The surface covered by this nanobody ran across helices and neighboring strands of an ArsR family transcriptional regulator from the Terrabacteria group. Every structure and binding outcome here was computed, and none was measured.

Target sequence: MNNQVPSLKEVDRLIHEPSRSIILAILNVIPKADFLYLQRETDLTKGNLTIHLSKLEDAGYIQIEKTYLEKRLLTVCKITNKGRKAFKTYLEQLKQFIDDTK

Starting nanobody: QVQLVESGGSLVQPGGSLRLSCAASGRTSSIDIMGWFRQAPGKEREFVAAIIWSGGSTNYADSAKGRFTLSRDNTKNTVYLQMNSLKPDDTAVYYCAAMLLFASLSKAKYYDYWGQGTQVTVSS

Predicted starting complex, target first:
Amino acid sequence: MNNQVPSLKEVDRLIHEPSRSIILAILNVIPKADFLYLQRETDLTKGNLTIHLSKLEDAGYIQIEKTYLEKRLLTVCKITNKGRKAFKTYLEQLKQFIDDTK
Amino acid sequence: QVQLVESGGSLVQPGGSLRLSCAASGRTSSIDIMGWFRQAPGKEREFVAAIIWSGGSTNYADSAKGRFTLSRDNTKNTVYLQMNSLKPDDTAVYYCAAMLLFASLSKAKYYDYWGQGTQVTVSS
Repeated sequence: MNNQVPSLKEVDRLIHEPSRSIILAILNVIPKADFLYLQRETDLTKGNLTIHLSKLEDAGYIQIEKTYLEKRLLTVCKITNKGRKAFKTYLEQLKQFIDDTK
Repeated sequence: QVQLVESGGSLVQPGGSLRLSCAASGRTSSIDIMGWFRQAPGKEREFVAAIIWSGGSTNYADSAKGRFTLSRDNTKNTVYLQMNSLKPDDTAVYYCAAMLLFASLSKAKYYDYWGQGTQVTVSS
């Protein structure tokens, strides 16, 4: 069965999803971003973004809080230390996969 | 302000079905998400399912997937939780909740308004 093709079967399936990997990539660079910023950068609907954020929060990869800025309530997202470590591991696995396919 | 009223809780046998309703009134145009939570005796309130008000996308806790279906009647500002293949572990008070500003679906702390709850008991 195994024909020695490089594989991503062991990667974190929560992170290995186009929307969620992009969310973590953004938060790895911009450690604190509000919901509307993430929506614009990901081009997701509010509903789909919410579902993805919920999954990332449940895994402990991000934190979400509602906070006031100039009397407006905003939803703000931050990557956690657990999330940064998981994303780093994911990126290393992708790099190995790419290297193996050369 | 939003008011939420649950109904439909009952005693049912294992394997049975039940449909819960939650009617929203007041400033319902402000609602972004409607959700269902449940609380069994001695346990913390836990997420069951949620529906995004615009567009109708749904998300379910693992314990509910494949057995529960959340739906919405736009004309009545009402959400329904159809619960099939009920198990004794589903016994709880079921709470409807509303979220006015998008955040995460699965944590009670993000929901701003709550109903008084409806009891579901699954027992032979």

Numbering is sequential along each chain rather than by an antibody scheme. At the start, the binder's CDR2 rested against the target's Gly47 and Ile51, while CDR3 stretched from the target's helical Ser54, Glu57 and Asp58 to its strand residues Lys66 and Thr75.

The first mutant changed the binder's Trp53 to Leu in CDR2 and Leu105 to Ala in CDR3, and predicted binding declined. Position 53 had no steady contact either way. Ala105 kept a backbone hydrogen bond to the target's Ser54 but lost the packing against Thr50 and Ile51, the likelier cause. The starting design stayed.

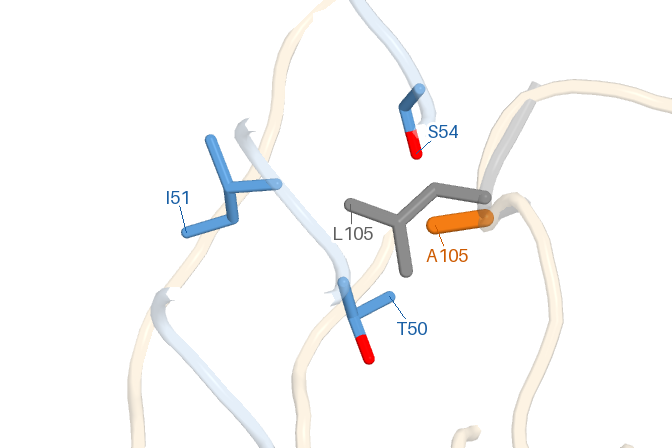
Leu105 to Ala near the target's Thr50, Ile51 and Ser54, with the old side chain gray, the new one orange and target residues blue. The close-ups each come from a single predicted structure, whose polar contacts are dashed; the text counts only contacts that most of the models share.

When Ser57 to Leu in CDR2 and Leu100 to His in CDR3 were introduced, modelled binding improved. Serine had only grazed the target's Ile51, whereas leucine lay against Gly47, Asn48 and Ile51. Position 100, previously without steady contact, took over a backbone hydrogen bond to the target's Lys66 from the binder's Leu101. Either mutation could have been responsible, and both were carried forward.

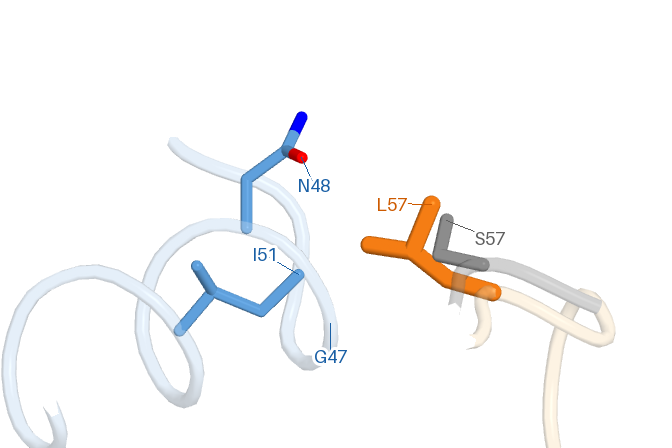
Ser57 to Leu beside the target's Gly47, Asn48 and Ile51.

Leu101 to Phe, in CDR3, was flagged as probably tighter than the best design so far. Leucine had touched the target's Lys66, Leu73 and Leu74; phenylalanine kept Leu73 and reached Phe35, Leu36 and Thr75. The broad ring seemed to suit this largely hydrophobic patch between helix and strand, and it was kept.

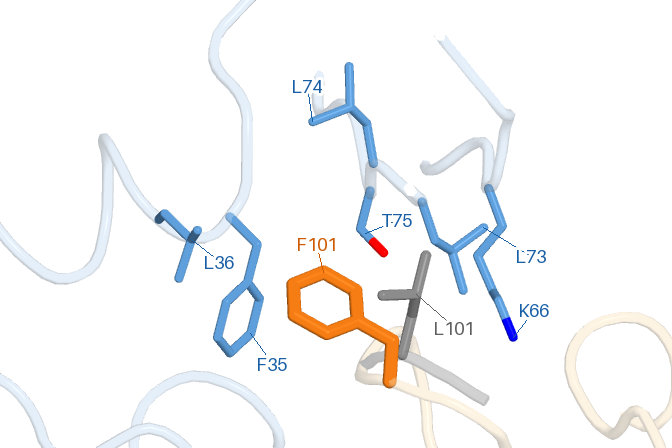
Leu101 to Phe among the target's Phe35, Leu36, Leu73 and Thr75.

The next mutation was Leu105 to Arg, and the predicted outcome was a steep decline. Arginine formed a salt bridge with the target's Asp58 but gave up Thr50 and Ser54. The binder shifted, and CDR2 lost its packing on Gly47 and Asn48. The new charge pair apparently could not make up for the old fit, so leucine stayed.

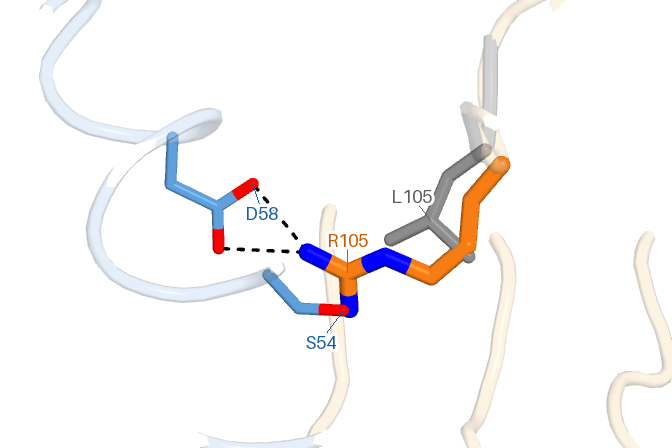
Leu105 to Arg near the target's Ser54 and Asp58, with the old binder laid onto the new pose.

With Ser106 to Asn in CDR3, computed binding held steady. Both polar side chains hydrogen-bonded to the target's Asp58. The binder's Lys107 lost its salt bridges to Glu57 and Asp58 at no evident cost. The mutation was not adopted.

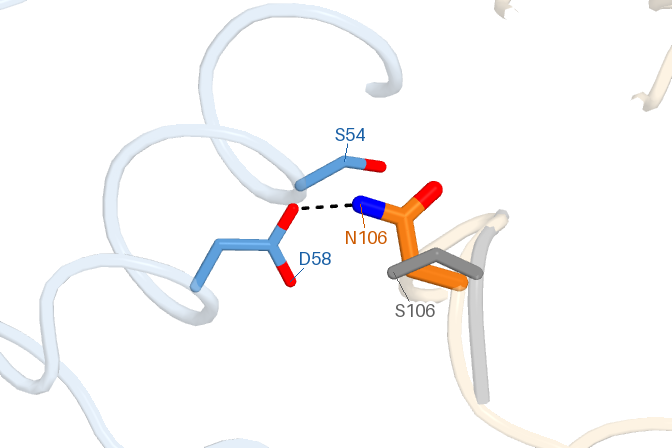
Ser106 to Asn beside the target's Ser54 and Asp58.

Leu105 to Ala, this time alone, was probably looser than the best design so far. The backbone bond to the target's Ser54 survived, but the packing on Thr50 went, and the binder's Ile52 and Phe101 lost contact with Ile51 and Phe35, respectively. Leucine's bulk appeared to help seat both loops, and it was retained.

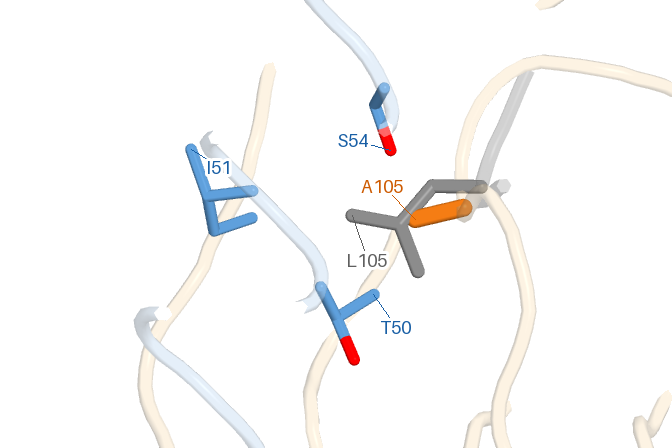
Leu105 to Ala facing the target's Thr50, Ile51 and Ser54.

Another mutant paired Ile52 to Leu in CDR2 with Met99 to Glu in CDR3. Predicted binding fell sharply, and it was set aside. Ile52 had covered the target's Gly47, Thr50 and Ile51, while Met99 had only brushed Lys66. The mutant could not be placed reliably, leaving no contacts to explain the fall.

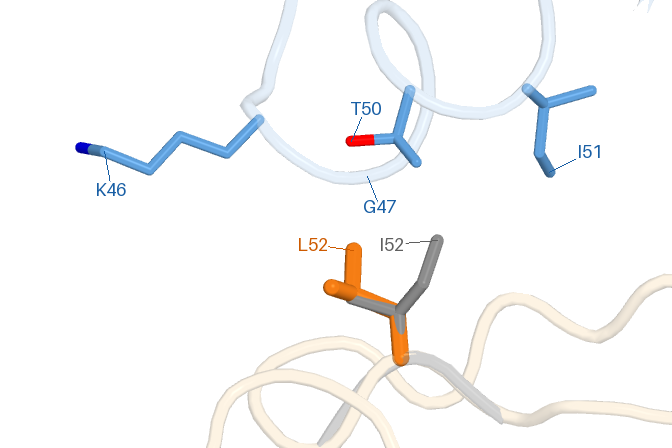
Ile52 to Leu near the target's Gly47, Thr50 and Ile51, with the mutant laid onto the earlier pose.

When Ile52 to Leu was combined with Asp112 to Ser in CDR3, modelled binding dropped heavily, again without a dependable pose, and neither was kept. Serine could not replace aspartate's salt bridge to the target's Lys66. The mutation shared by these two mutants suggested that leucine's different branching fitted the helix poorly, though it was never tested alone.

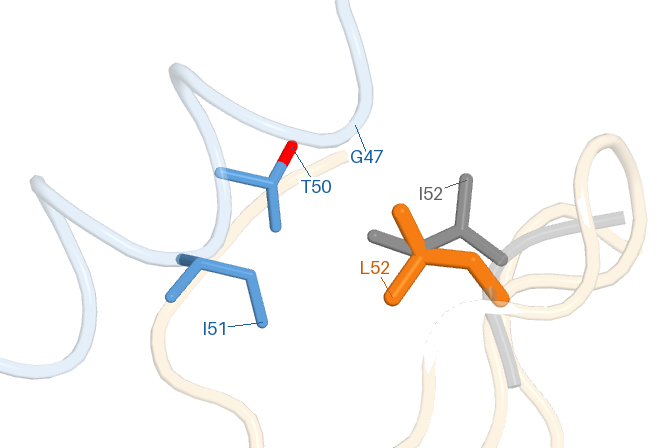
Ile52 to Leu by the target's Gly47, Thr50 and Ile51.

Ile33 to Arg, in CDR1, was flagged as probably much looser and was dropped. Isoleucine had made only glancing contact with the target's Thr50, and the mutant had no trustworthy placement. A long cation may have crowded the loops or been repelled by the target's nearby Lys46.

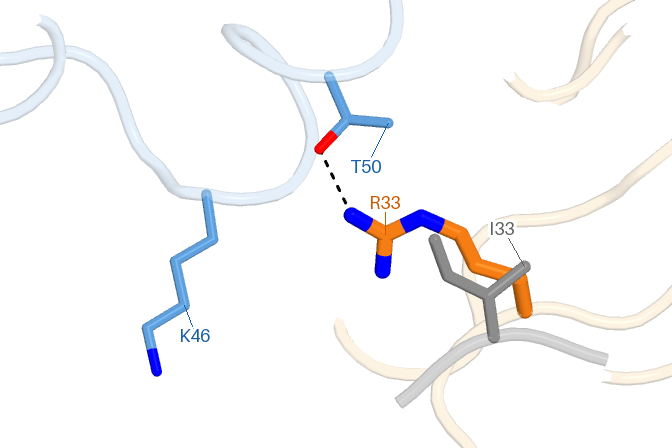
Ile33 to Arg near the target's Lys46 and Thr50.

The binder's Ser104 was changed to Asp in CDR3, and the computed outcome was a large decline. Serine had sat against the target's Ser54 and hydrogen-bonded to it and Glu57. Aspartate gave no convincing complex, plausibly because it brought negative charge close to the target's Glu57 and Asp58. It was not kept.

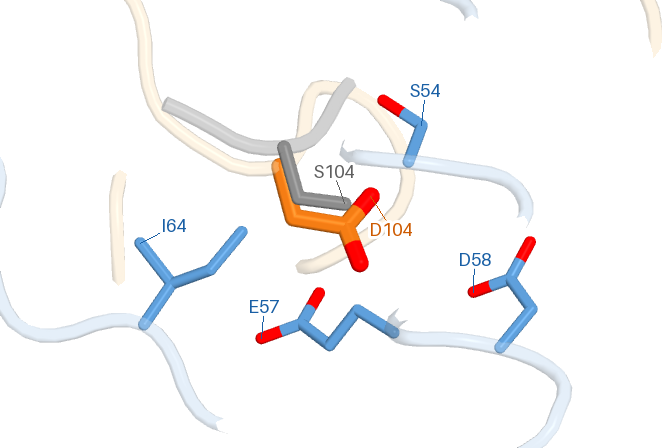
Ser104 to Asp near the target's Ser54, Glu57 and Asp58, with the mutant laid onto the earlier pose.

When His100 to Val and Phe101 to Leu were introduced, predicted binding weakened. Valine made no steady contact, where histidine had engaged the target's Lys66 and Leu73. Leu101 resumed its original contacts, abandoning Phe35, Leu36 and Thr75. Undoing the earlier phenylalanine gain could alone have explained the result, and the best design so far stood.

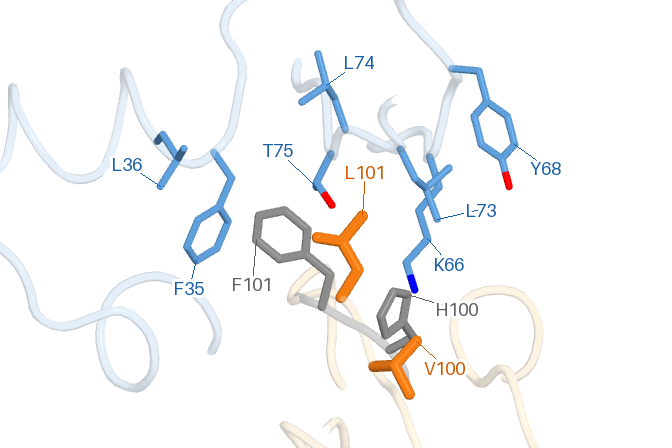
His100 to Val and Phe101 to Leu near the target's Phe35, Leu36, Lys66 and Leu73.

Lys107 to Ile, in CDR3, was probably far looser than the best design so far. Salt bridges to the target's Glu57 and Asp58 gave way to packing on Glu57 alone, and the binder's Phe101 slipped off Phe35. Since the Asn106 mutant had shed those bridges harmlessly, the cost may have come from putting a hydrophobic group against acidic residues. Lysine stayed.

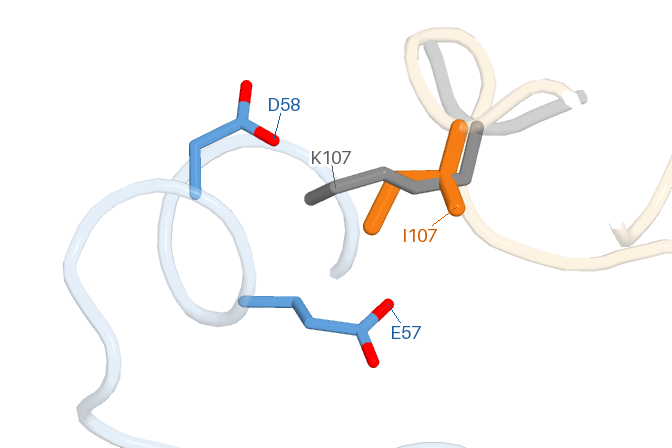
Lys107 to Ile beside the target's Glu57 and Asp58.

A further mutant carried Ser104 to Asn and Ser106 to Thr, and the modelled outcome was an improvement. Asn104 kept serine's contacts and added a hydrogen bond to the target's Asp58, which Thr106 also bonded, although the binder's Lys107 lost its bridge to Glu57. A neutral amide able to donate hydrogen bonds seemed well matched to this acidic spot. The two were not separated, and both were carried forward.

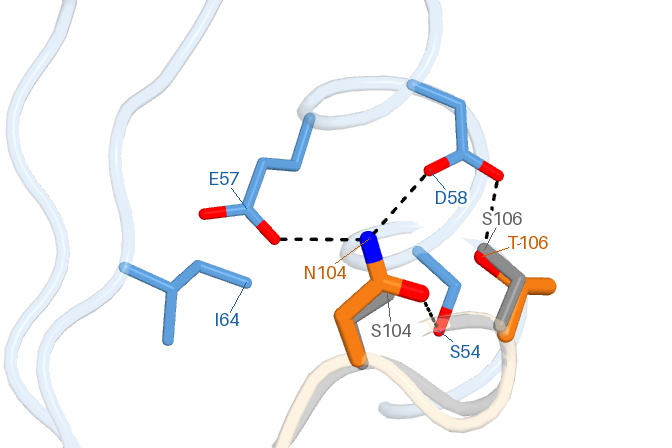
Ser104 to Asn and Ser106 to Thr at the target's Ser54, Glu57 and Asp58.

With Asn104 to Lys and Tyr110 to Val, both in CDR3, expected binding declined severely and no reliable pose emerged. Tyrosine had linked helix and strand, packing and hydrogen-bonding with the target's Glu57, Ile64 and Lys66. Valine was probably too short for that role, and lysine perhaps too long for asparagine's place. Neither was adopted.

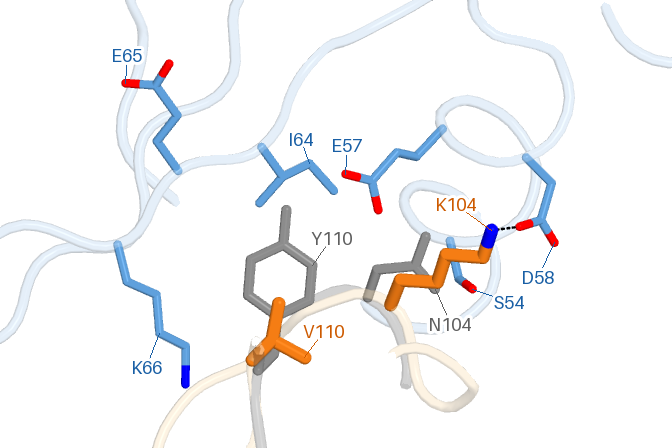
Asn104 to Lys and Tyr110 to Val near the target's Ser54, Glu57, Ile64 and Lys66.

Leu105 to Ala with Lys107 to Phe was flagged as probably much looser and was discarded. Alanine again lost the target's Thr50, and phenylalanine lay against Glu57 and Asp58 with no charge to offer. The binder's Phe101 also left Phe35 and Leu36. Both mutations likely contributed, given the earlier single mutants at these positions.

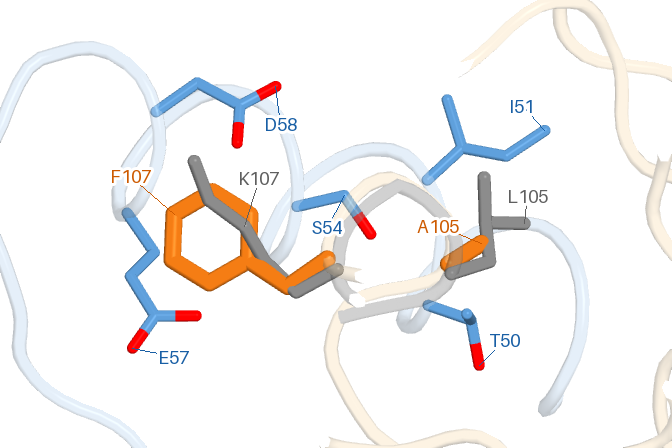
Leu105 to Ala and Lys107 to Phe along the target's Thr50, Ser54, Glu57 and Asp58.

Ile52 was changed to Val and Phe101 to Tyr, and the prediction was essentially no change. The smaller valine kept only the target's Gly47, while tyrosine traded Phe35 and Leu36 for Leu74. The contacts did not explain this tolerance, though branching near the backbone and an aromatic ring were both preserved. The pair was not carried forward.

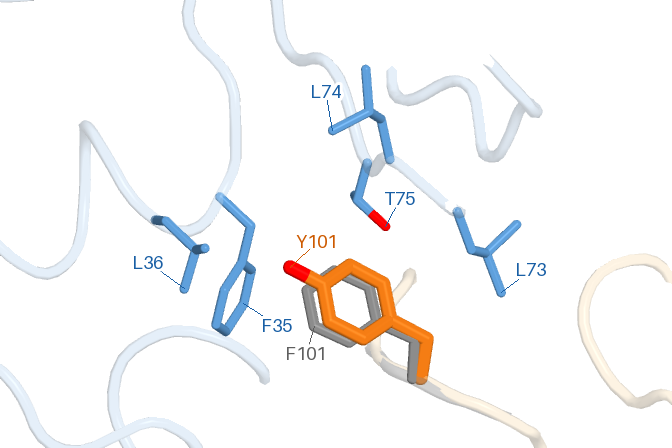
Phe101 to Tyr among the target's Phe35, Leu36, Leu73, Leu74 and Thr75.

When Asn104 to Asp and Leu105 to Phe were introduced, computed binding fell steeply, with no credible complex. The original residues had held the target's Thr50, Ser54, Glu57 and Asp58. Aspartate at 104 had already been costly alone, so charge repulsion may have sufficed, leaving phenylalanine's effect unknown. Both were dropped.

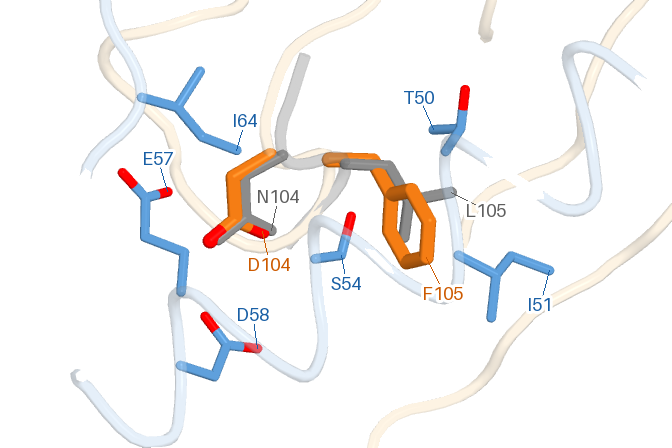
Asn104 to Asp and Leu105 to Phe near the target's Thr50, Ser54, Glu57 and Asp58, with the mutant laid onto the earlier pose.

Asn104 to Arg with Thr106 to Gln was probably far looser than the best design so far and was not kept. Two compact partners of the target's Asp58 became longer, and the mutant could not be positioned with confidence. Arginine's complementary charge suggested that size was the difficulty, though glutamine may have shared the blame.

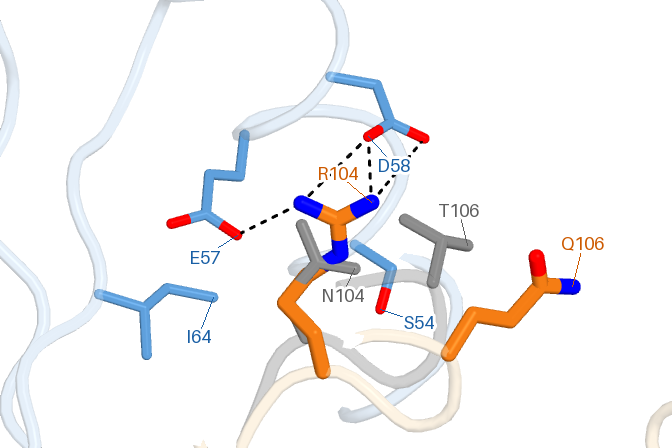
Asn104 to Arg and Thr106 to Gln near the target's Ser54, Glu57 and Asp58.

The best design overall carried Ser57 to Leu, Leu100 to His, Leu101 to Phe, Ser104 to Asn and Ser106 to Thr. It had a confidently modelled interface and was predicted to bind far better than the start.

Final nanobody: QVQLVESGGSLVQPGGSLRLSCAASGRTSSIDIMGWFRQAPGKEREFVAAIIWSGGLTNYADSAKGRFTLSRDNTKNTVYLQMNSLKPDDTAVYYCAAMHFFANLTKAKYYDYWGQGTQVTVSS

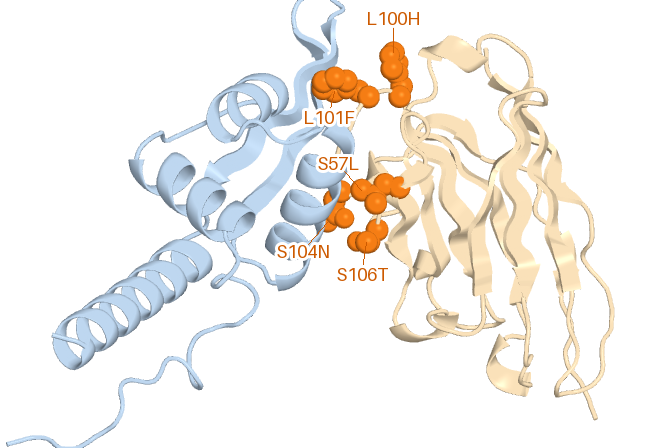
The final complex, with the target pale blue, the binder pale orange and side chains that differ from the start as orange spheres.

Against the target's Gly47, Thr50 and Ile51, the predictions favored aliphatic side chains on the binder: Ile or perhaps Val at 52, Leu at 105, and Leu at 57, which arrived together with His100. The patch around the target's Phe35 and Leu73 favored an aromatic ring at binder position 101. The target's Ser54, Glu57 and Asp58 favored compact, neutral hydrogen-bond donors at binder positions 104 and 106, with Lys at 107. The binder's Phe102, never varied, anchored to the target's Phe35, Lys46 and Thr75, while Tyr110 and Asp112, changed only in pairs, held Lys66. The predictions argued against Asp at 104, Ala or Arg at 105, hydrophobic residues at 107 and Arg at 33, and, less certainly, against Leu at 52 and long cations at 104.